The starting design was a nanobody modelled against a putative steroid delta-isomerase from unclassified Nitrospira, with all three CDRs and part of the framework touching the target.

Target sequence: MTSENVPAVVARYFSAIGEMDPDAWAACFAEQGTSYEPGSPTPLQGHAALRQFLAGVLGAFEKITMTQDHVFLSGNRVAVKFTGRGTGKNGRAVVFEGIDVFEINQEGKIQTMWGYWNPAAMMAQLQG

Starting nanobody: EVQLVESGGGLVQAGGSLRLSCVASGIDVDLSTLAWYRQPPGNERDWVATIYGDGGDYADSVKGRFTVSRDNAKNTLYLQMNSLEPEDTATYYCWDRFFQIWGQGTLVTVSS

The two are predicted to dock like this:
Amino acid sequence: MTSENVPAVVARYFSAIGEMDPDAWAACFAEQGTSYEPGSPTPLQGHAALRQFLAGVLGAFEKITMTQDHVFLSGNRVAVKFTGRGTGKNGRAVVFEGIDVFEINQEGKIQTMWGYWNPAAMMAQLQG
Amino acid sequence: EVQLVESGGGLVQAGGSLRLSCVASGIDVDLSTLAWYRQPPGNERDWVATIYGDGGDYADSVKGRFTVSRDNAKNTLYLQMNSLEPEDTATYYCWDRFFQIWGQGTLVTVSS
Repeated sequence: MTSENVPAVVARYFSAIGEMDPDAWAACFAEQGTSYEPGSPTPLQGHAALRQFLAGVLGAFEKITMTQDHVFLSGNRVAVKFTGRGTGKNGRAVVFEGIDVFEINQEGKIQTMWGYWNPAAMMAQLQG
Repeated sequence: EVQLVESGGGLVQAGGSLRLSCVASGIDVDLSTLAWYRQPPGNERDWVATIYGDGGDYADSVKGRFTVSRDNAKNTLYLQMNSLEPEDTATYYCWDRFFQIWGQGTLVTVSS
């Protein structure tokens, strides 16, 4: 545990992934919130698109654990270096890393997120 | 190498049906998340449907008319398109979320 003064919504964002709960994850965003993800060719805008994206990513996993390795705060912006550890539905172990950058609005919701991770490298581990 | 190849497009009259195929190489379709997108003439690519696990999600404009499925033995993704309308005219693309690659597309033209 390396985080200090982490906005509650950012902590919830990562825990929702670990619970494999796309609805809880999407709810961390503002109603018109936007996520820029490497696994989506267009920006994800609004809760329906966000939920569908995470459900799609989680579809390959039996379980997953997200660790916030380093957290950096500047005003309403948060950068998190994370590690994801999962077990695929085929039983293979996966370890992947990335950085998520968050803009938090005045209601304490994620207004914008930029994700930096490598979906291809993650899936290559699952396929062997 | 990782590759997606679409086929099955063509000219069809309104009310008709087509089945599109997307054959994958280097991607295990039962482990990945694959989607269909379409690009109407002169427009941006629009999301159509995504398959993951044993379910699928659909754009509102195609719900009830289109069905996405896969055949793991053939490593192939399908899009069954029924009750086609002229507004469904587009180049249809297969896309893999994890490898972030597109196929070359297959043209569907729906005439009135």

Residues are numbered sequentially along each chain, not by an antibody scheme. All structures and outcomes here were predicted by a model, and none was checked by experiment.

In CDR3, F98 and F99 lay against a largely hydrophobic helical surface around target M123, while R97 and Q100 hydrogen-bonded to the target's backbone. CDR1 met target Q127 and G56, and CDR2 ran along the helix carrying target Q52, A55 and G56. Framework residues Y37, W102 and CDR3's W95 gathered around target P41.

The first variant carried L31F in CDR1 and F99Q in CDR3. L31 had rested against target N90 and Q127, and F99 against target A120, M123 and Q127. It came out far behind the starting design in the prediction. No reliable pose emerged, possibly because of crowding at 31 or lost hydrophobic cover at 99.

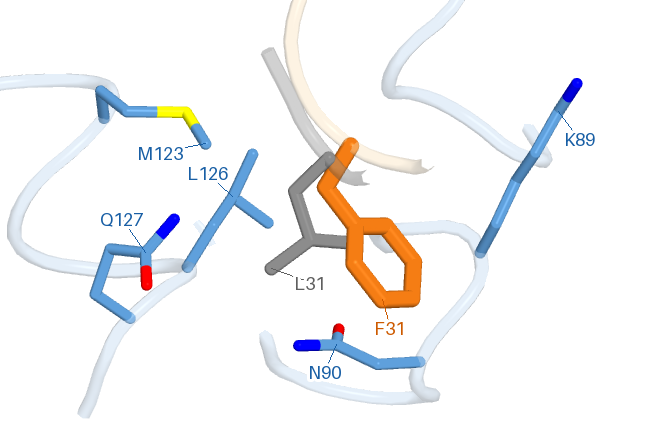
L31F near target N90, M123 and Q127, with the old side chain gray, the new one orange and target residues blue. Each close-up shows one of several predicted models, with close polar atoms joined by dashes; the text goes by what most predictions agree on, which may be fewer bonds.

G26P and I27V changed CDR1, where the G26 backbone had hydrogen-bonded to target Q127 and I27 had only grazed it. The prediction put this variant far behind the parent. V27 packed against target Q127 and binder T50 bonded to target Q52, but P26 made no stable contact and binder D28 lost its packing. Proline, rigid and lacking an amide hydrogen, may have distorted the loop.

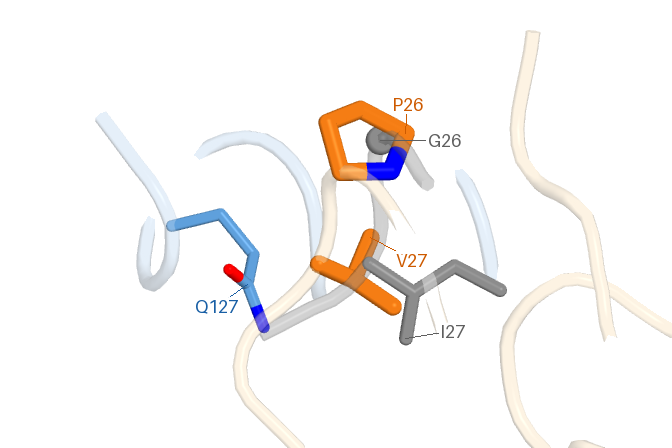
G26P and I27V beside target Q127.

Next came L31I, at the leucine touching target N90 and Q127, and G56T, at a CDR2 position with no lasting contact. The pair came out ahead in the prediction and became the parent. I31 lay against target M123, L126 and Q127, while T56 stayed off the interface. That more hydrophobic setting may have suited isoleucine, though neither mutation was tried alone.

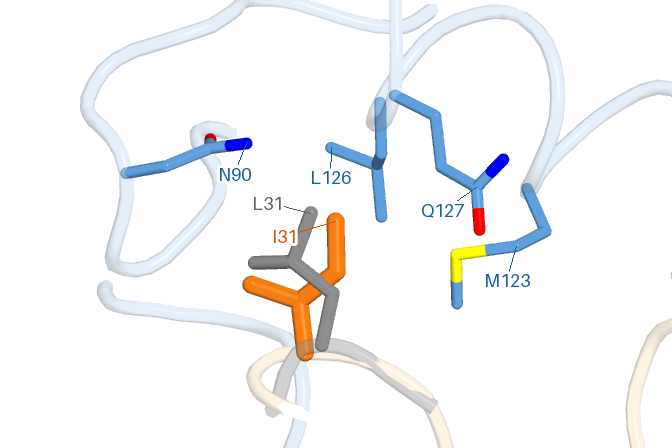
L31I among target N90, M123, L126 and Q127.

I31T altered that isoleucine, and Y52G removed the CDR2 ring lying on target A55 and G56. This variant fell far behind in the prediction and could not be placed with confidence. Both mutations shed nonpolar surface, which probably left the target's helices poorly covered.

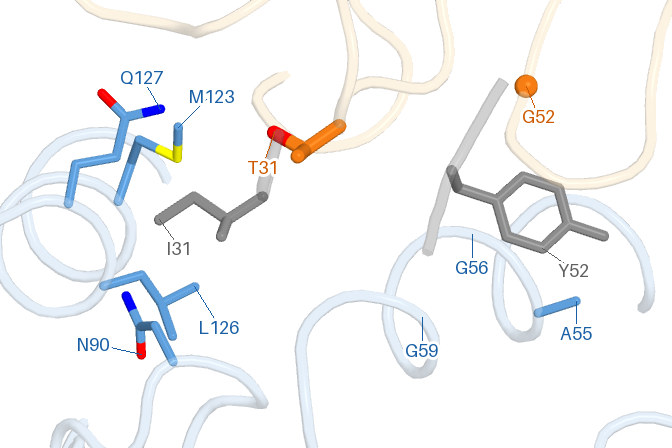
I31T and Y52G with target A55, G56, M123 and Q127.

D57A in CDR2 was paired with F99H. D57 had touched target Q52, and F99 had covered target A120, M123 and Q127. The predicted result was far behind the parent, with no dependable pose. A polar imidazole may be a poor partner for methionine and alanine, although the loss of D57 could also have mattered.

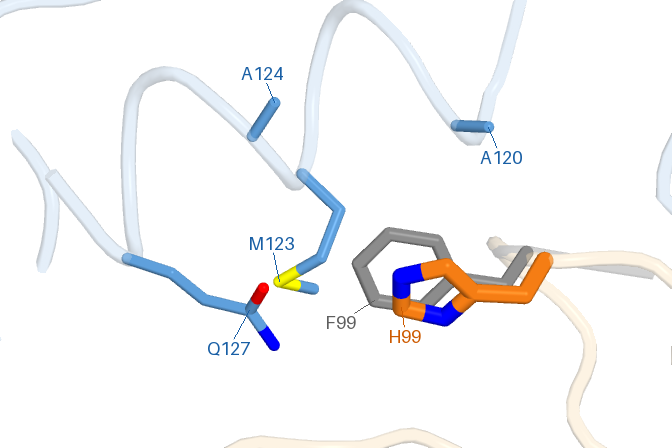
F99H near target A120, M123, A124 and Q127.

G53K and R97K introduced two lysines. G53 in CDR2 had brushed target G59 and K89, while R97 had packed against target G39 and F53 and bonded to their backbones. In the prediction the variant landed far behind, and its placement was uncertain. Lysine may have been too bulky at 53, or unable to bridge two backbone sites at 97.

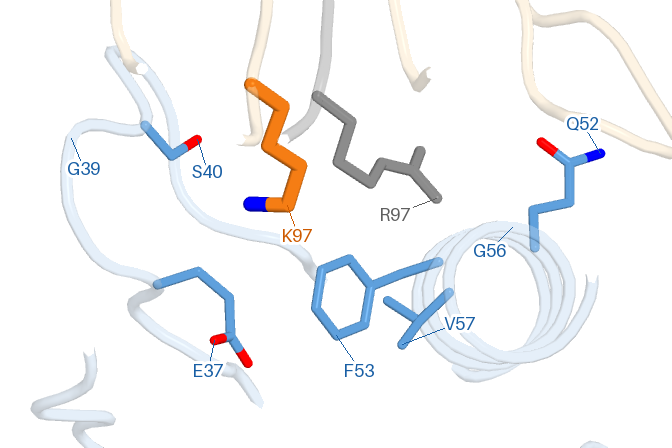
R97K with target G39, S40, Q52 and F53.

D28I replaced a CDR1 aspartate lying against target Q127, and Q100T shortened a CDR3 residue touching target P38 and G39. This variant finished ahead in the prediction, and both mutations were carried forward. I28 kept the packing and backbone hydrogen bond to target Q127, and T100 touched only target G39. Binder R97 lost its packing on target G39 and its bond to target F53, so the contacts did not explain the gain.

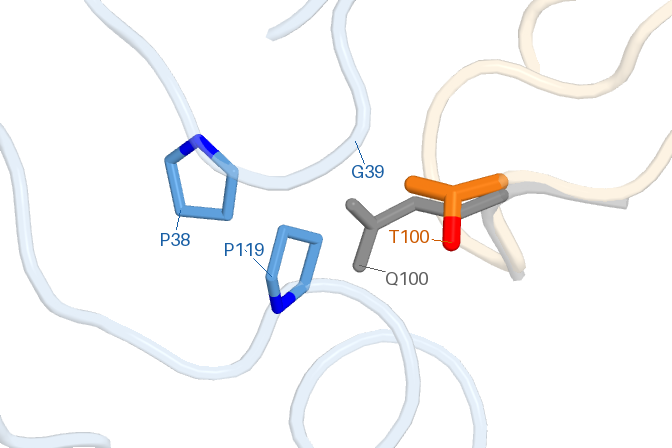
Q100T beside target P38, G39 and P119.

T33K and D57M followed. T33 in CDR1 had sat against target G56 and hydrogen-bonded to its backbone, and D57 had touched target Q52. The prediction left the pair far behind the new parent, without a trustworthy pose. A long lysine probably could not fit where threonine approached the helix so closely, though the methionine may have contributed.

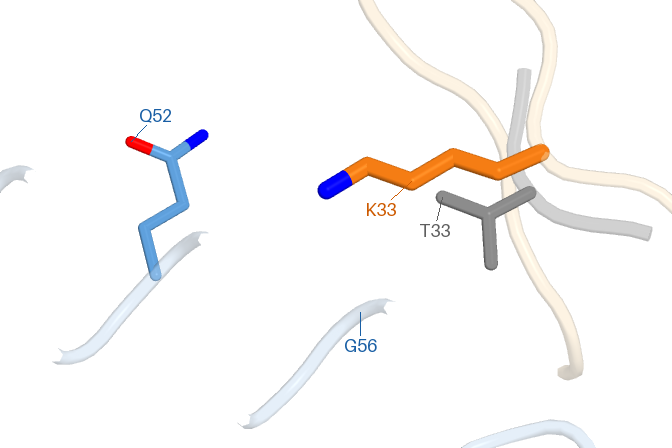
T33K near target Q52 and G56.

I31L reverted the residue on target M123, L126 and Q127, while F98H replaced the ring nested among target V57, A60, P119, M122 and M123. The variant came out far behind in the prediction. L31 returned to target N90 and Q127. H98 kept the backbone bond to target A120 but packed only against P119 and M123, and binder Y37 lost target P41. The likeliest cause was a smaller, polar ring in a hydrophobic pocket.

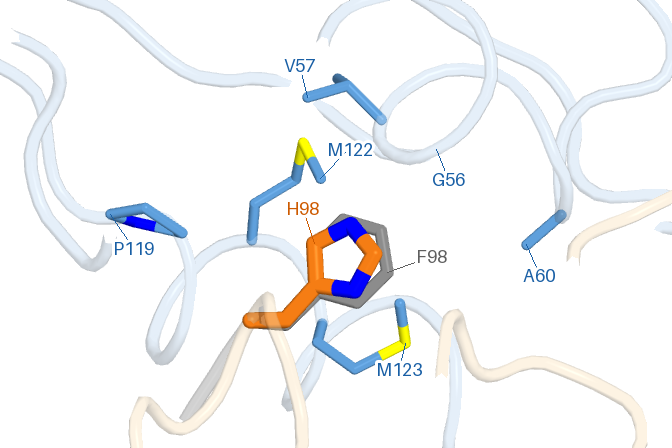
F98H among target V57, A60, P119, M122 and M123.

Y52Q and F99I exchanged two aromatics, the first resting on target A55 and G56 and the second on target A120, M123 and Q127. Together they ended far behind in the prediction. No convincing pose was found, suggesting that at least one of these sites needed a broad, flat side chain.

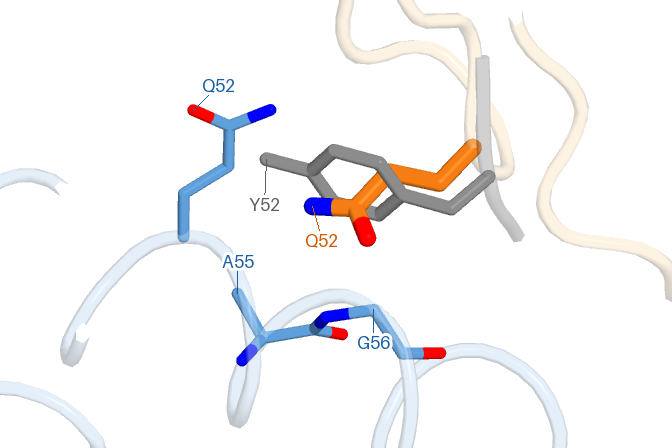
Y52Q with target Q52, A55 and G56.

I28S changed a residue against target Q127, and Y52F took the hydroxyl off the ring over target A55 and G56. This variant came out behind in the prediction. Both positions kept their contacts and binder T50 gained a bond to target Q52, but F98 lost target A60. Serine's smaller surface may have been the cost, though the two effects were not separated.

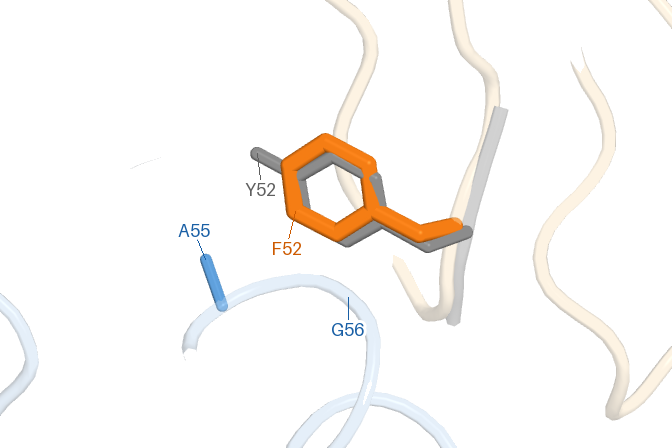
Y52F beside target A55 and G56.

I27V was then combined with I31L. I27 had skimmed target Q127, and I31 had touched target M123, L126 and Q127. The prediction placed the variant about level with the parent, which was retained. V27 stayed marginal and L31 moved to target N90 and Q127. Leucine thus seemed tolerable here, pointing to F98H as the larger problem in its earlier pairing with I31L.

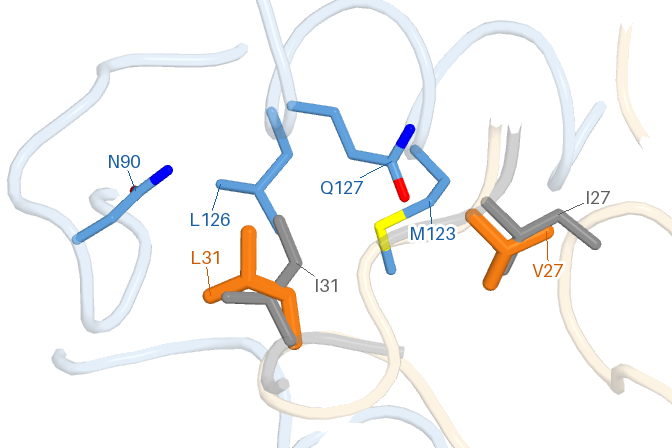
I31L and I27V with target N90, M123, L126 and Q127.

S32A altered a CDR1 residue that just reached target M123, and D54N a CDR2 residue with no stable contact. The predicted outcome was essentially unchanged, and neither was kept. Neither new residue engaged the target, consistent with both positions being peripheral.

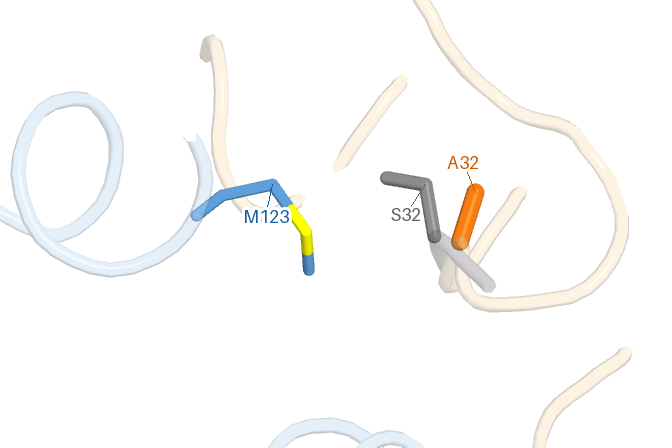
S32A near target M123.

I28D and T100E put acids at positions touching target Q127 and G39, respectively. The variant came out roughly even in the prediction, and the parent stood. D28 held the same contacts, E100 packed against target P38 and G39, and both E100 and binder R97 bonded to the G39 backbone. The added bonds may only have offset the cost of taking charged groups out of water.

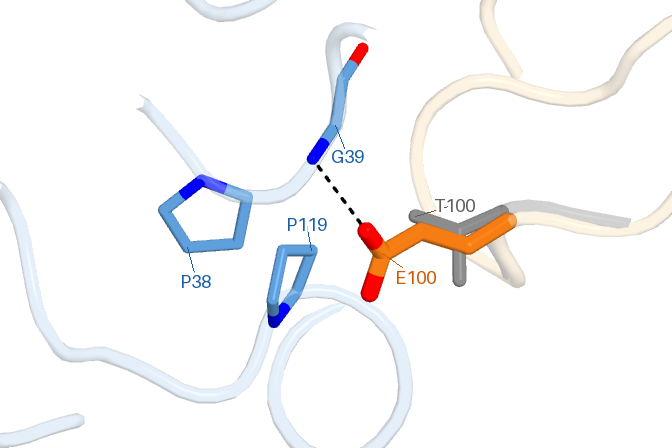
T100E beside target P38, G39 and P119.

G53S changed the glycine grazing target G59, and R97W the arginine lying against target F53. They dropped far behind in the prediction. Yet S53 bonded to the backbone of target G59, W97 touched target Q52, F53 and G56, and binder D57 bonded to target Q52. These extra contacts did not account for the result; strain at either position was one possibility.

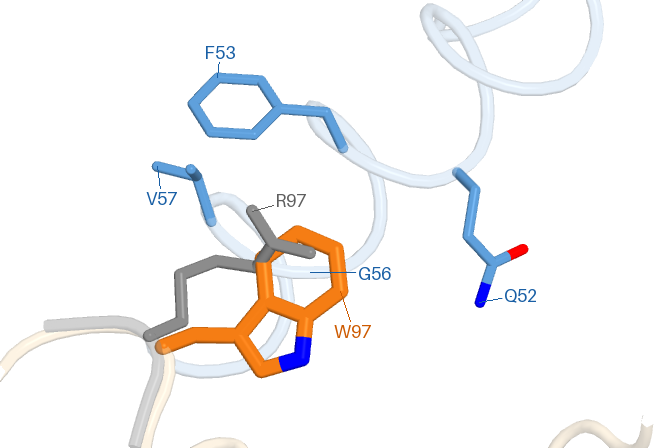
R97W among target Q52, F53, G56 and V57.

T50I and Y52F both fell in CDR2, where T50 had made no consistent contact and Y52 had covered target A55 and G56. The prediction put this variant ahead, and it became the parent. I50 packed against target Q52, binder D57 hydrogen-bonded to that glutamine, and F52 kept the ring's contacts. Since Y52F had trailed alongside I28S, the packing at 50 was a plausible but unproven source of the gain.

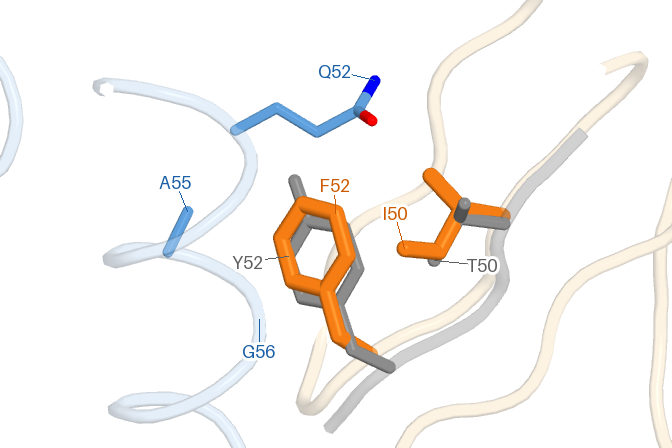
Y52F and T50I with target Q52, A55 and G56.

I31N and F52Q substituted amides for the isoleucine, now against target N90, M123 and Q127, and the ring on target A55 and G56. The variant came out far behind in the prediction and had no well-defined pose. As with earlier pairs at these sites, lost hydrophobic packing was the likely reason.

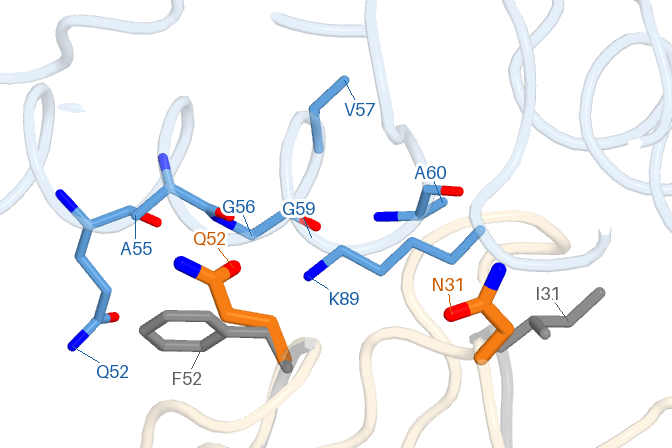
I31N and F52Q overlaid on the parent's pose, near target A55, G56 and K89.

The best design overall was the T50I and Y52F variant, which also carried L31I, G56T, D28I and Q100T. It came out far ahead of the starting design in the prediction, with a confidently modelled interface.

Final nanobody: EVQLVESGGGLVQAGGSLRLSCVASGIIVDISTLAWYRQPPGNERDWVAIIFGDGTDYADSVKGRFTVSRDNAKNTLYLQMNSLEPEDTATYYCWDRFFTIWGQGTLVTVSS

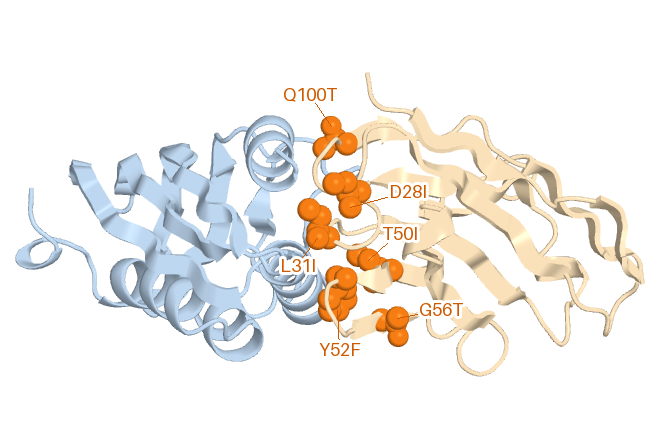
The final complex, with the target pale blue, the binder pale orange and side chains that differ from the start as orange spheres.

Against this target, the predictions favored a hydrophobic centre: binder F98 in the pocket between target V57 and M122, F99 over target M123, and isoleucine or leucine at 31. Along the helix from target Q52 to G56, they favored an aromatic ring at binder 52, a small hydrogen-bonding T33, and I50 with D57 beside the glutamine. The best design also kept the backbone bonds from binder 26 and 28 to target Q127, R97 against target F53, and Y37, W95 and W102 around target P41. Binder positions 28, 32, 54 and 100 allowed some variety. With the caveat that all mutations came in pairs, the predictions disfavored polar replacements at binder 31, 52, 98 and 99, proline at 26, lysine at 33, and replacing G53 and R97 together, even when that added contacts.